Scientist: The target is a transposase zinc-ribbon domain-containing protein from Bacteroidota, and the binder is a nanobody.

Target sequence: MKERFLDQNFRLSHFQTDVWIICPCCLKKATTKVDYEGKHAKLTCLHCGYNKETSTGDLHMAADGYFGAELWLQAPFKDEMFWAFNFEHLLYLESYISANLREHKDRSHYTLLEKLPKFYHLAKNREALLKLIEKLKNKN

Starting nanobody: QLQLVESGGGLVQAGGSLRLSCTASGSTNSMGWFRQGPGKEREFVAYIFKTGAITYYADSVKGRFTISRDNAKNTLYLQMNSLKSEDTAVYYCAAFNLALGGRNVWGKGTRVTVSS

This is the structural model for those sequences.
Amino acid sequence: MKERFLDQNFRLSHFQTDVWIICPCCLKKATTKVDYEGKHAKLTCLHCGYNKETSTGDLHMAADGYFGAELWLQAPFKDEMFWAFNFEHLLYLESYISANLREHKDRSHYTLLEKLPKFYHLAKNREALLKLIEKLKNKN
Amino acid sequence: QLQLVESGGGLVQAGGSLRLSCTASGSTNSMGWFRQGPGKEREFVAYIFKTGAITYYADSVKGRFTISRDNAKNTLYLQMNSLKSEDTAVYYCAAFNLALGGRNVWGKGTRVTVSS
């Protein structure tokens, strides 16, 4: 069955405000969130109860950055590193990689797909990347 | 800019041991070791999270190699035991900056030659 990928022109910043990380206390999955308007970021681990909050000031970055946290969704792929901020981001990458037909709209220099390293685009990597993504989905 | 410098490579007989080091010019998140053998593509060996508590190994090195790090010294280690001729390669240290596209930073490599 052929799936056609329709590029939604998402920027990487679309996914960056809710980021899954490795809890610095218990090493299980935790969540970081940032509210740019409120200038506030929060780390919450529901497994061990570890919490941390901080003011962002004028610094605009992904939610994990305010805590120096490591991403939950990361794994080596050949000599590269595959990663995603959260499950929505992972699924977006999966739908792109799995599609037999990849339609690229008029060039946009700002979309996350246009900025991806070359290895994401290579058909020879598709099966292996999809297996890696499946492992990351089950990491919970 | 972050810089990585590997050391500890050399010539060793099969069955022997070597310890590789990689000093980073600043603090890092996850780090890893990769290698490129003669006529081969660069391949994953091991990597370690910033906490040091989570590690991963390629199947070919499990039980023989141990990755570790000392965050106070910004240094990554690879203890290589029971070396085989197949381990002959240039070994590269890498640090993973996953923000803004996940760019890797690579060292220049250190050569390991395992003689029979």
């Amino acid at each position: 069955m052929k799936e056609r990928f329709l590029d939604q022109n998402f920027r990487l910043s679309h996914f960056q405000t809710d980021v899954w990380i490795i809890c610095p206390c218990c090493l299980k999955k935790a969540t970081t969130k940032v509210d740019y308007e409120g200038k506030h970021a929060k780390l919450t681990c529901l497994h061990c109860g570890y919490n941390k909050e901080t003011s962002t000031g004028d610094l605009h970055m992904a939610a994990d950055g305010y805590f120096g946290a490591e991403l939950w969704l990361q794994a080596p792929f050949k000599d590269e590193m595959f990663w995603a901020f959260n499950f929505e981001h992972l699924l977006y990458l999966e739908s792109y990689i799995s599609a037999n037909l990849r339609e690229h709209k008029d060039r946009s220099h700002y979309t996350l797909l246009e900025k991806l390293p070359k290895f994401y685009h290579l058909a020879k990597n598709r099966e292996a990347l999809l297996k890696l993504i499946e492992k990351l989905k089950n990491k919970n | 800019q972050l810089q990585l410098v590997e050391s500890g490579g050399g010539l060793v007989q099969a069955g022997g041991s070597l310890r590789l080091s990689c000093t980073a010019s600043g603090s890092t998140n996850s780090m890893g070791w990769f290698r490129q053998g003669p006529g081969k593509e660069r391949e994953f060996v091991a990597y370690i999270f910033k906490t040091g508590a989570i590690t991963y190994y390629a199947d070919s090195v499990k039980g023989r190699f141990t990755i570790s790090r000392d965050n106070a010294k910004n240094t990554l280690y690879l203890q290589m035991n029971s070396l085989k001729s197949e381990d002959t390669a240039v070994y590269y240290c890498a640090a993973f900056n996953l923000a803004l596209g996940g760019r890797n930073v690579w060292g220049k490599g250190t050569r390991v030659t395992v003689s029979s």

How does it sit on the target?

Colleague: All structures and binding effects here are computed predictions, with no experiments behind them. Numbering is sequential along each chain, not by an antibody scheme.

The nanobody's N29, S30 and K50 gather around target E70. Its F49, T51 and I54 cover a patch that includes target I22 and L27, while F44, Y47, F96 and L98 lie across target L71, Q74, P76, M81 and W83. Target D79 forms a salt bridge with binder R42 and rests against binder F34 and W106.

Scientist: With the best design so far as our template, what does T51V do?

Colleague: It is predicted to be helpful and becomes the template. Threonine leaned on target L27. Valine, with a methyl in place of the hydroxyl, meets target I22 and E70 and makes a backbone hydrogen bond to E70. Elsewhere, binder F96 reaches target W83, while binder K50, I54 and L98 each lose some packing, so the benefit may involve more than one side chain.

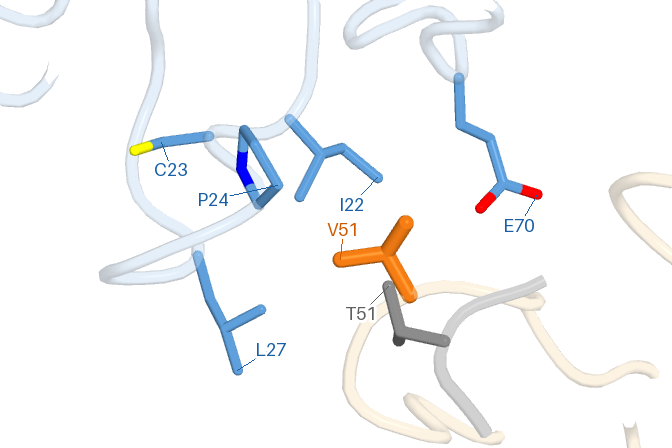
T51V beside target I22, L27 and E70, with the old side chain gray, the new one orange and target residues blue. Only one of the repeated predictions is pictured each time, with dashes for its possible hydrogen bonds; the discussion ignores those that don't recur across predictions.

Scientist: What about F49L/V51T/N97G/R103K?

Colleague: That combination underperforms in silico and is dropped. The smaller L49 only grazes target I22, E70 and Q74, where phenylalanine fitted closely, and T51 has no lasting contact. Binder positions 97 and 103 have no steady partner before or after. Lost packing at 49 and 51 is a plausible cause, but this step cannot separate the mutations.

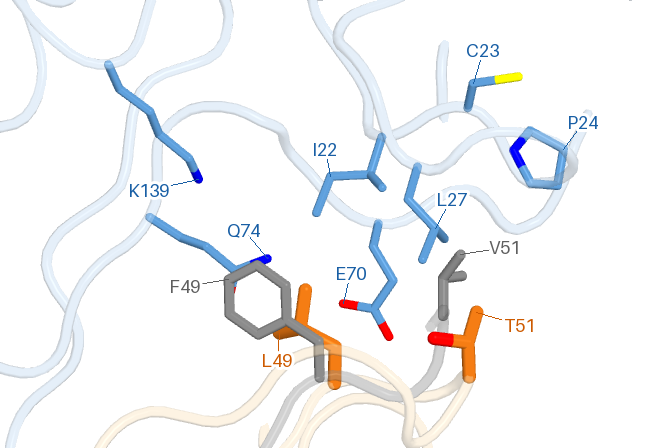
F49L and V51T near target I22, L27, E70 and Q74.

Scientist: And F96Y?

Colleague: It is predicted to be severely damaging, so F96 stays. Phenylalanine lies against target M81 and W83, whereas the tyrosine variant cannot be placed reliably on the target. Perhaps that nonpolar patch offers the added hydroxyl neither room nor a hydrogen-bond partner.

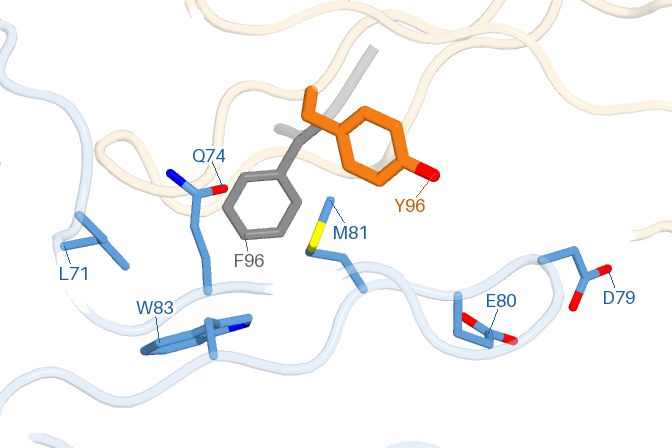
F96Y among target Q74, M81 and W83.

Scientist: How does V51N fare?

Colleague: It is predicted to be tolerated, with no real gain, and the template keeps valine. Asparagine rests on target L27, giving up valine's contacts with target I22 and E70. The original threonine also touched L27 yet trailed valine, so neither these contacts nor hydrophobicity alone explains the tie.

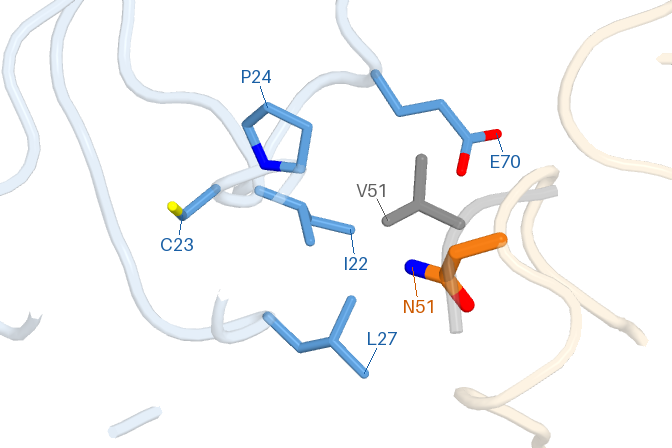
V51N near target I22, L27 and E70.

Scientist: What happens with L98G?

Colleague: It underperforms badly in silico and is discarded. Leucine nestles against target L71 and W83, and with glycine no convincing binding arrangement emerges. Removing the side chain probably costs hydrophobic packing and may also loosen the binder's loop.

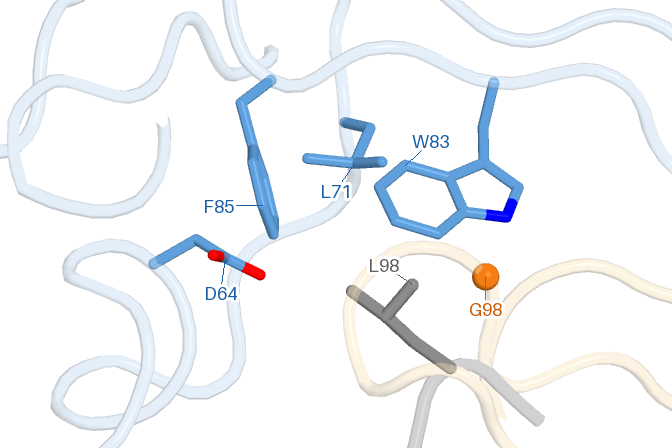
L98G with target L71, W83 and F85.

Scientist: And G102L?

Colleague: This mutation is predicted to be very harmful, so glycine remains. G102 just brushes target M81 and W83, and the leucine variant's placement is uncertain. There may be no space for a side chain, or the loop may need a backbone shape that glycine adopts more easily.

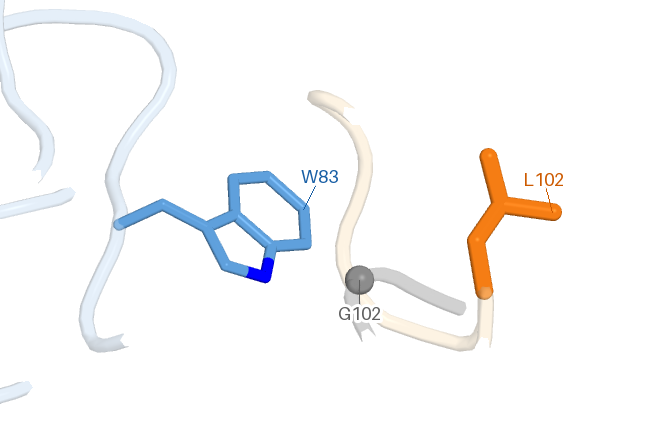
G102L, overlaid on the template's pose, beside target W83.

Scientist: What does N104F do?

Colleague: It outperforms the template in silico and replaces it. Asparagine made a hydrogen bond to the backbone of target D79, while the ring spreads over target D79, E80 and M81. Even acidic residues have carbon atoms to pack against, and this broader contact may outweigh the lost bond. Binder V51 also picks up target P24, and binder F96 reaches target Q74.

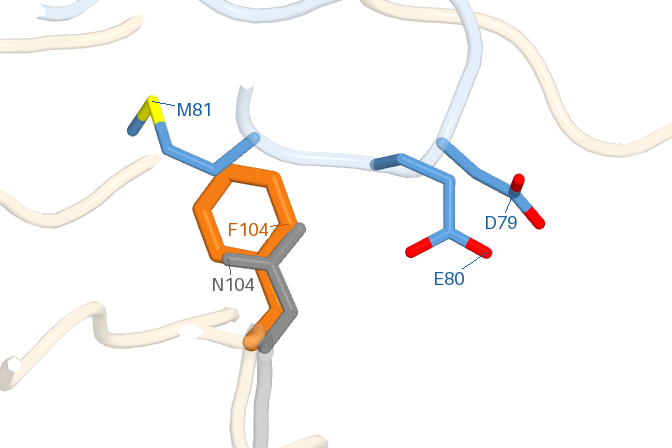
N104F alongside target D79, E80 and M81.

Scientist: How about V51T/F96M/R103K/F104Q?

Colleague: Together they are predicted to be highly damaging, and none is kept. In the template, V51 touches target P24, L27 and E70, R103 touches target P117, and F96 and F104 both meet target M81. The variant has no dependable docking position. Trading both rings for flexible chains could undermine the packing around M81, though no single mutation can be blamed.

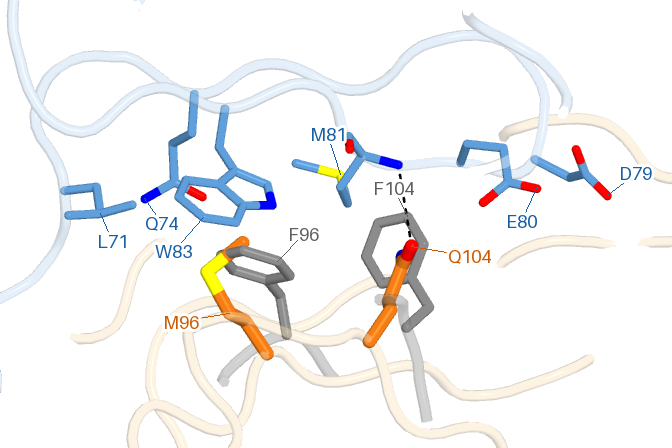
F96M and F104Q around target D79, E80, M81 and W83.

Scientist: What about N97D?

Colleague: It is predicted to be harmless but no improvement, so the template stands. Neither residue holds a steady contact with the target, which may be why the added negative charge matters little.

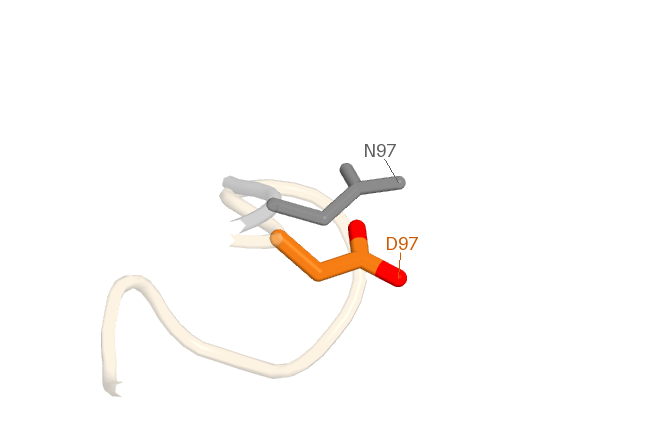
N97D, with no target residue close enough to be drawn.

Scientist: And N29K/K50H/V51I/G52W?

Colleague: This set underperforms by a wide margin in silico and is left behind. Binder N29, K50 and V51 all engaged target E70, while G52 skimmed target L27. The variant yields no trustworthy complex. Added bulk, especially tryptophan replacing glycine, might distort the backbone that bonds to E70, but the individual effects are unresolved.

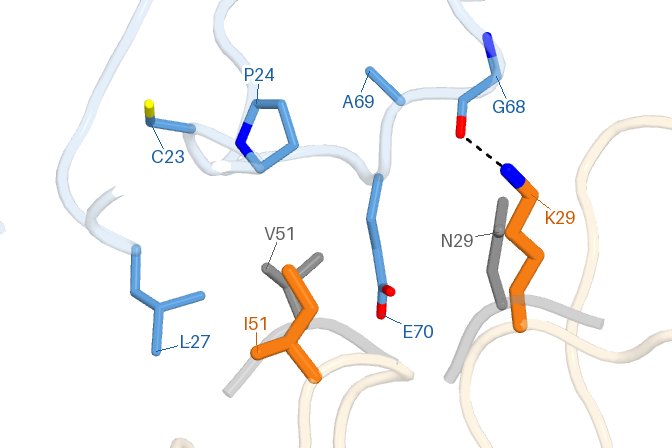
V51I and N29K near target P24, L27 and E70.

Scientist: What does R103K do alone?

Colleague: The swap is predicted to be tolerated, leaving things about level, and arginine stays. Lysine keeps the positive charge but loses the contact with target P117. Binder I54 gains target I22, while binder V51 lets go of target P24. The P117 contact therefore seems dispensable.

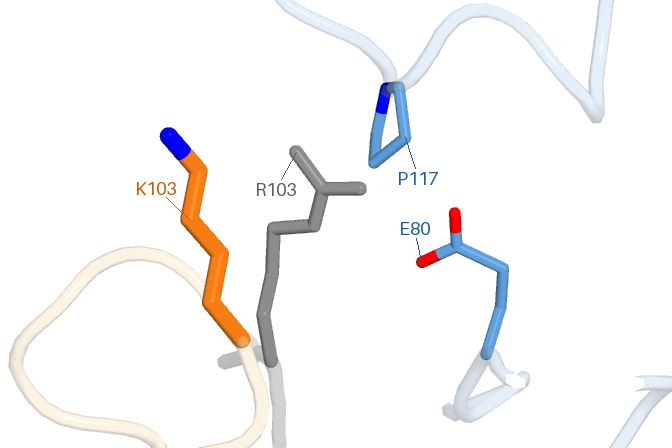
R103K with target E80 and P117.

Scientist: How does S30D/V51I/R103K/F104S fare?

Colleague: It is predicted to be strongly harmful, and the template is unchanged. S30 made hydrogen bonds to target Q74 and, through the backbone, E70. Binder V51 also bonded to E70, R103 touched target P117, and F104 covered target D79 through M81. The variant finds no reliable placement. Aspartate might be repelled by E70, and serine would offer far less packing than the ring, but these are inferences from a combined change.

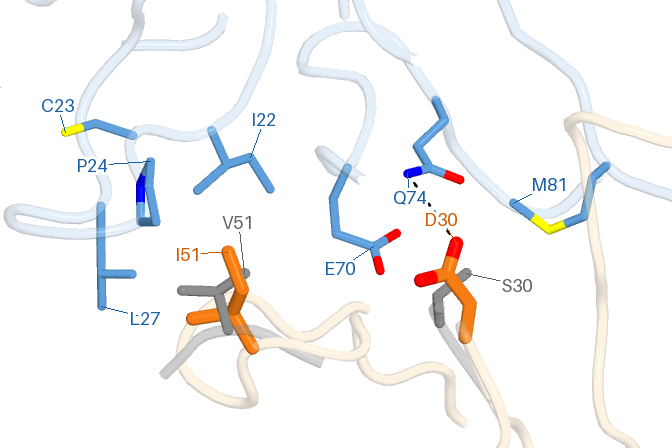
V51I and S30D near target L27, E70 and Q74.

Scientist: What about A53G/T55P/Y56I/N97D?

Colleague: This step is predicted to be advantageous, and all four mutations enter the template. Y56 lightly touched target K139, the other three had no steady contact, and none of the replacements has one. Binder V51 does regain target I22. Glycine and proline might reshape the neighbouring backbone, but the contacts at the mutated sites do not explain the gain.

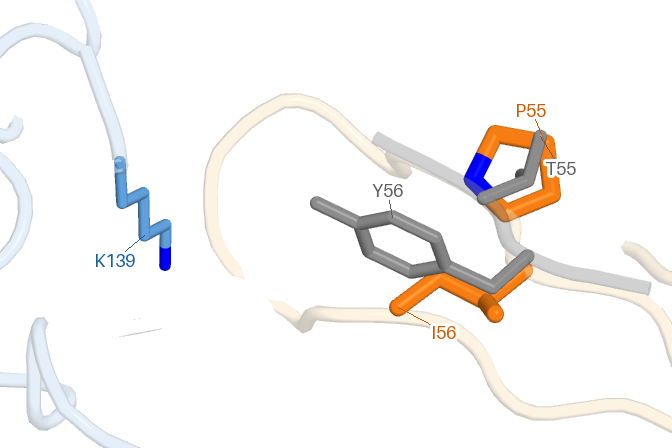
Y56I and T55P with target K139.

Scientist: And F49L by itself?

Colleague: It underperforms in silico, so phenylalanine is retained. Leucine still meets target E70 and Q74 but no longer packs against I22, and binder L98 loses a contact with target F85. The larger ring seems better able to span this patch, consistent with the earlier combination containing F49L.

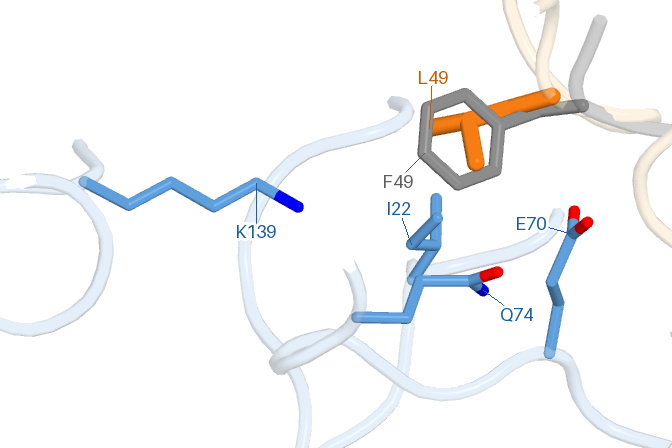
F49L facing target I22, E70 and Q74.

Scientist: What does F104L do?

Colleague: It is predicted to be helpful and is carried forward. Leucine keeps the packing on target E80 and M81 but leaves D79, and binder V51 loses target P24 and L27. Those losses do not explain an improvement. Since both phenylalanine and leucine brought gains here, nonpolar contact with E80 and M81 may be what counts, with leucine perhaps fitting more comfortably.

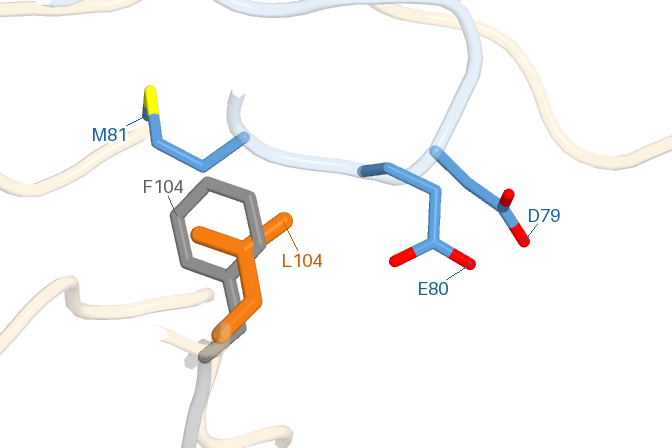
F104L alongside target D79, E80 and M81.

Scientist: Which design comes out best overall?

Colleague: The one carrying T51V/A53G/T55P/Y56I/N97D/N104L. It far outperforms the starting nanobody in silico, and its interface is predicted with confidence.

Final nanobody: QLQLVESGGGLVQAGGSLRLSCTASGSTNSMGWFRQGPGKEREFVAYIFKVGGIPIYADSVKGRFTISRDNAKNTLYLQMNSLKSEDTAVYYCAAFDLALGGRLVWGKGTRVTVSS

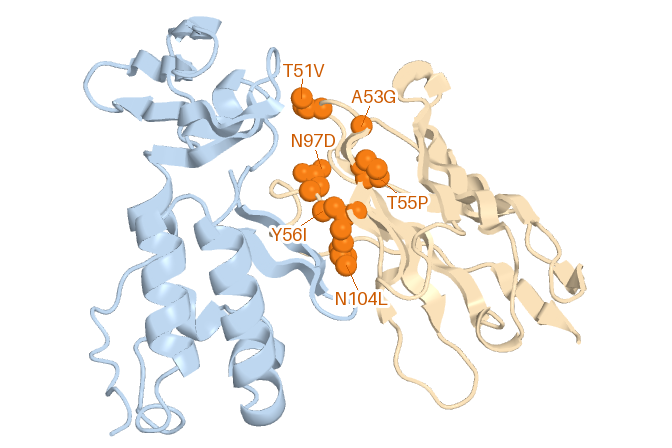
The whole final complex, with the target pale blue, the binder pale orange and side chains that differ from the start as orange spheres.

Scientist: So what does this target want from a binder?

Colleague: The predictions favor nonpolar cover around target M81 and W83, supplied by phenylalanine at binder position 96 and leucines at 98 and 104. They favor glycine at 102, which in the final design makes a backbone hydrogen bond to W83. Target I22 is best served by binder F49 and V51, although asparagine at 51 did about as well when tried.

Polar contacts surround that packing. Binder S30, K50 and V51 make backbone hydrogen bonds to target E70, S30 and Y47 bond to target Q74, and R42 pairs with target D79 between binder F34 and W106. Several of these were never varied, so their importance is inferred from the structure. Binder G53, P55, I56 and D97 are favored as a group, while positions 97 and 103 each accept a similar side chain.

The predictions argue against a hydroxyl on the ring at 96, removing the side chain at 98, adding bulk at 102 or shrinking 49 to leucine. More tentatively, since they appeared only in combinations, they also disfavor an acid at 30, a large ring at 52, and serine or glutamine at 104.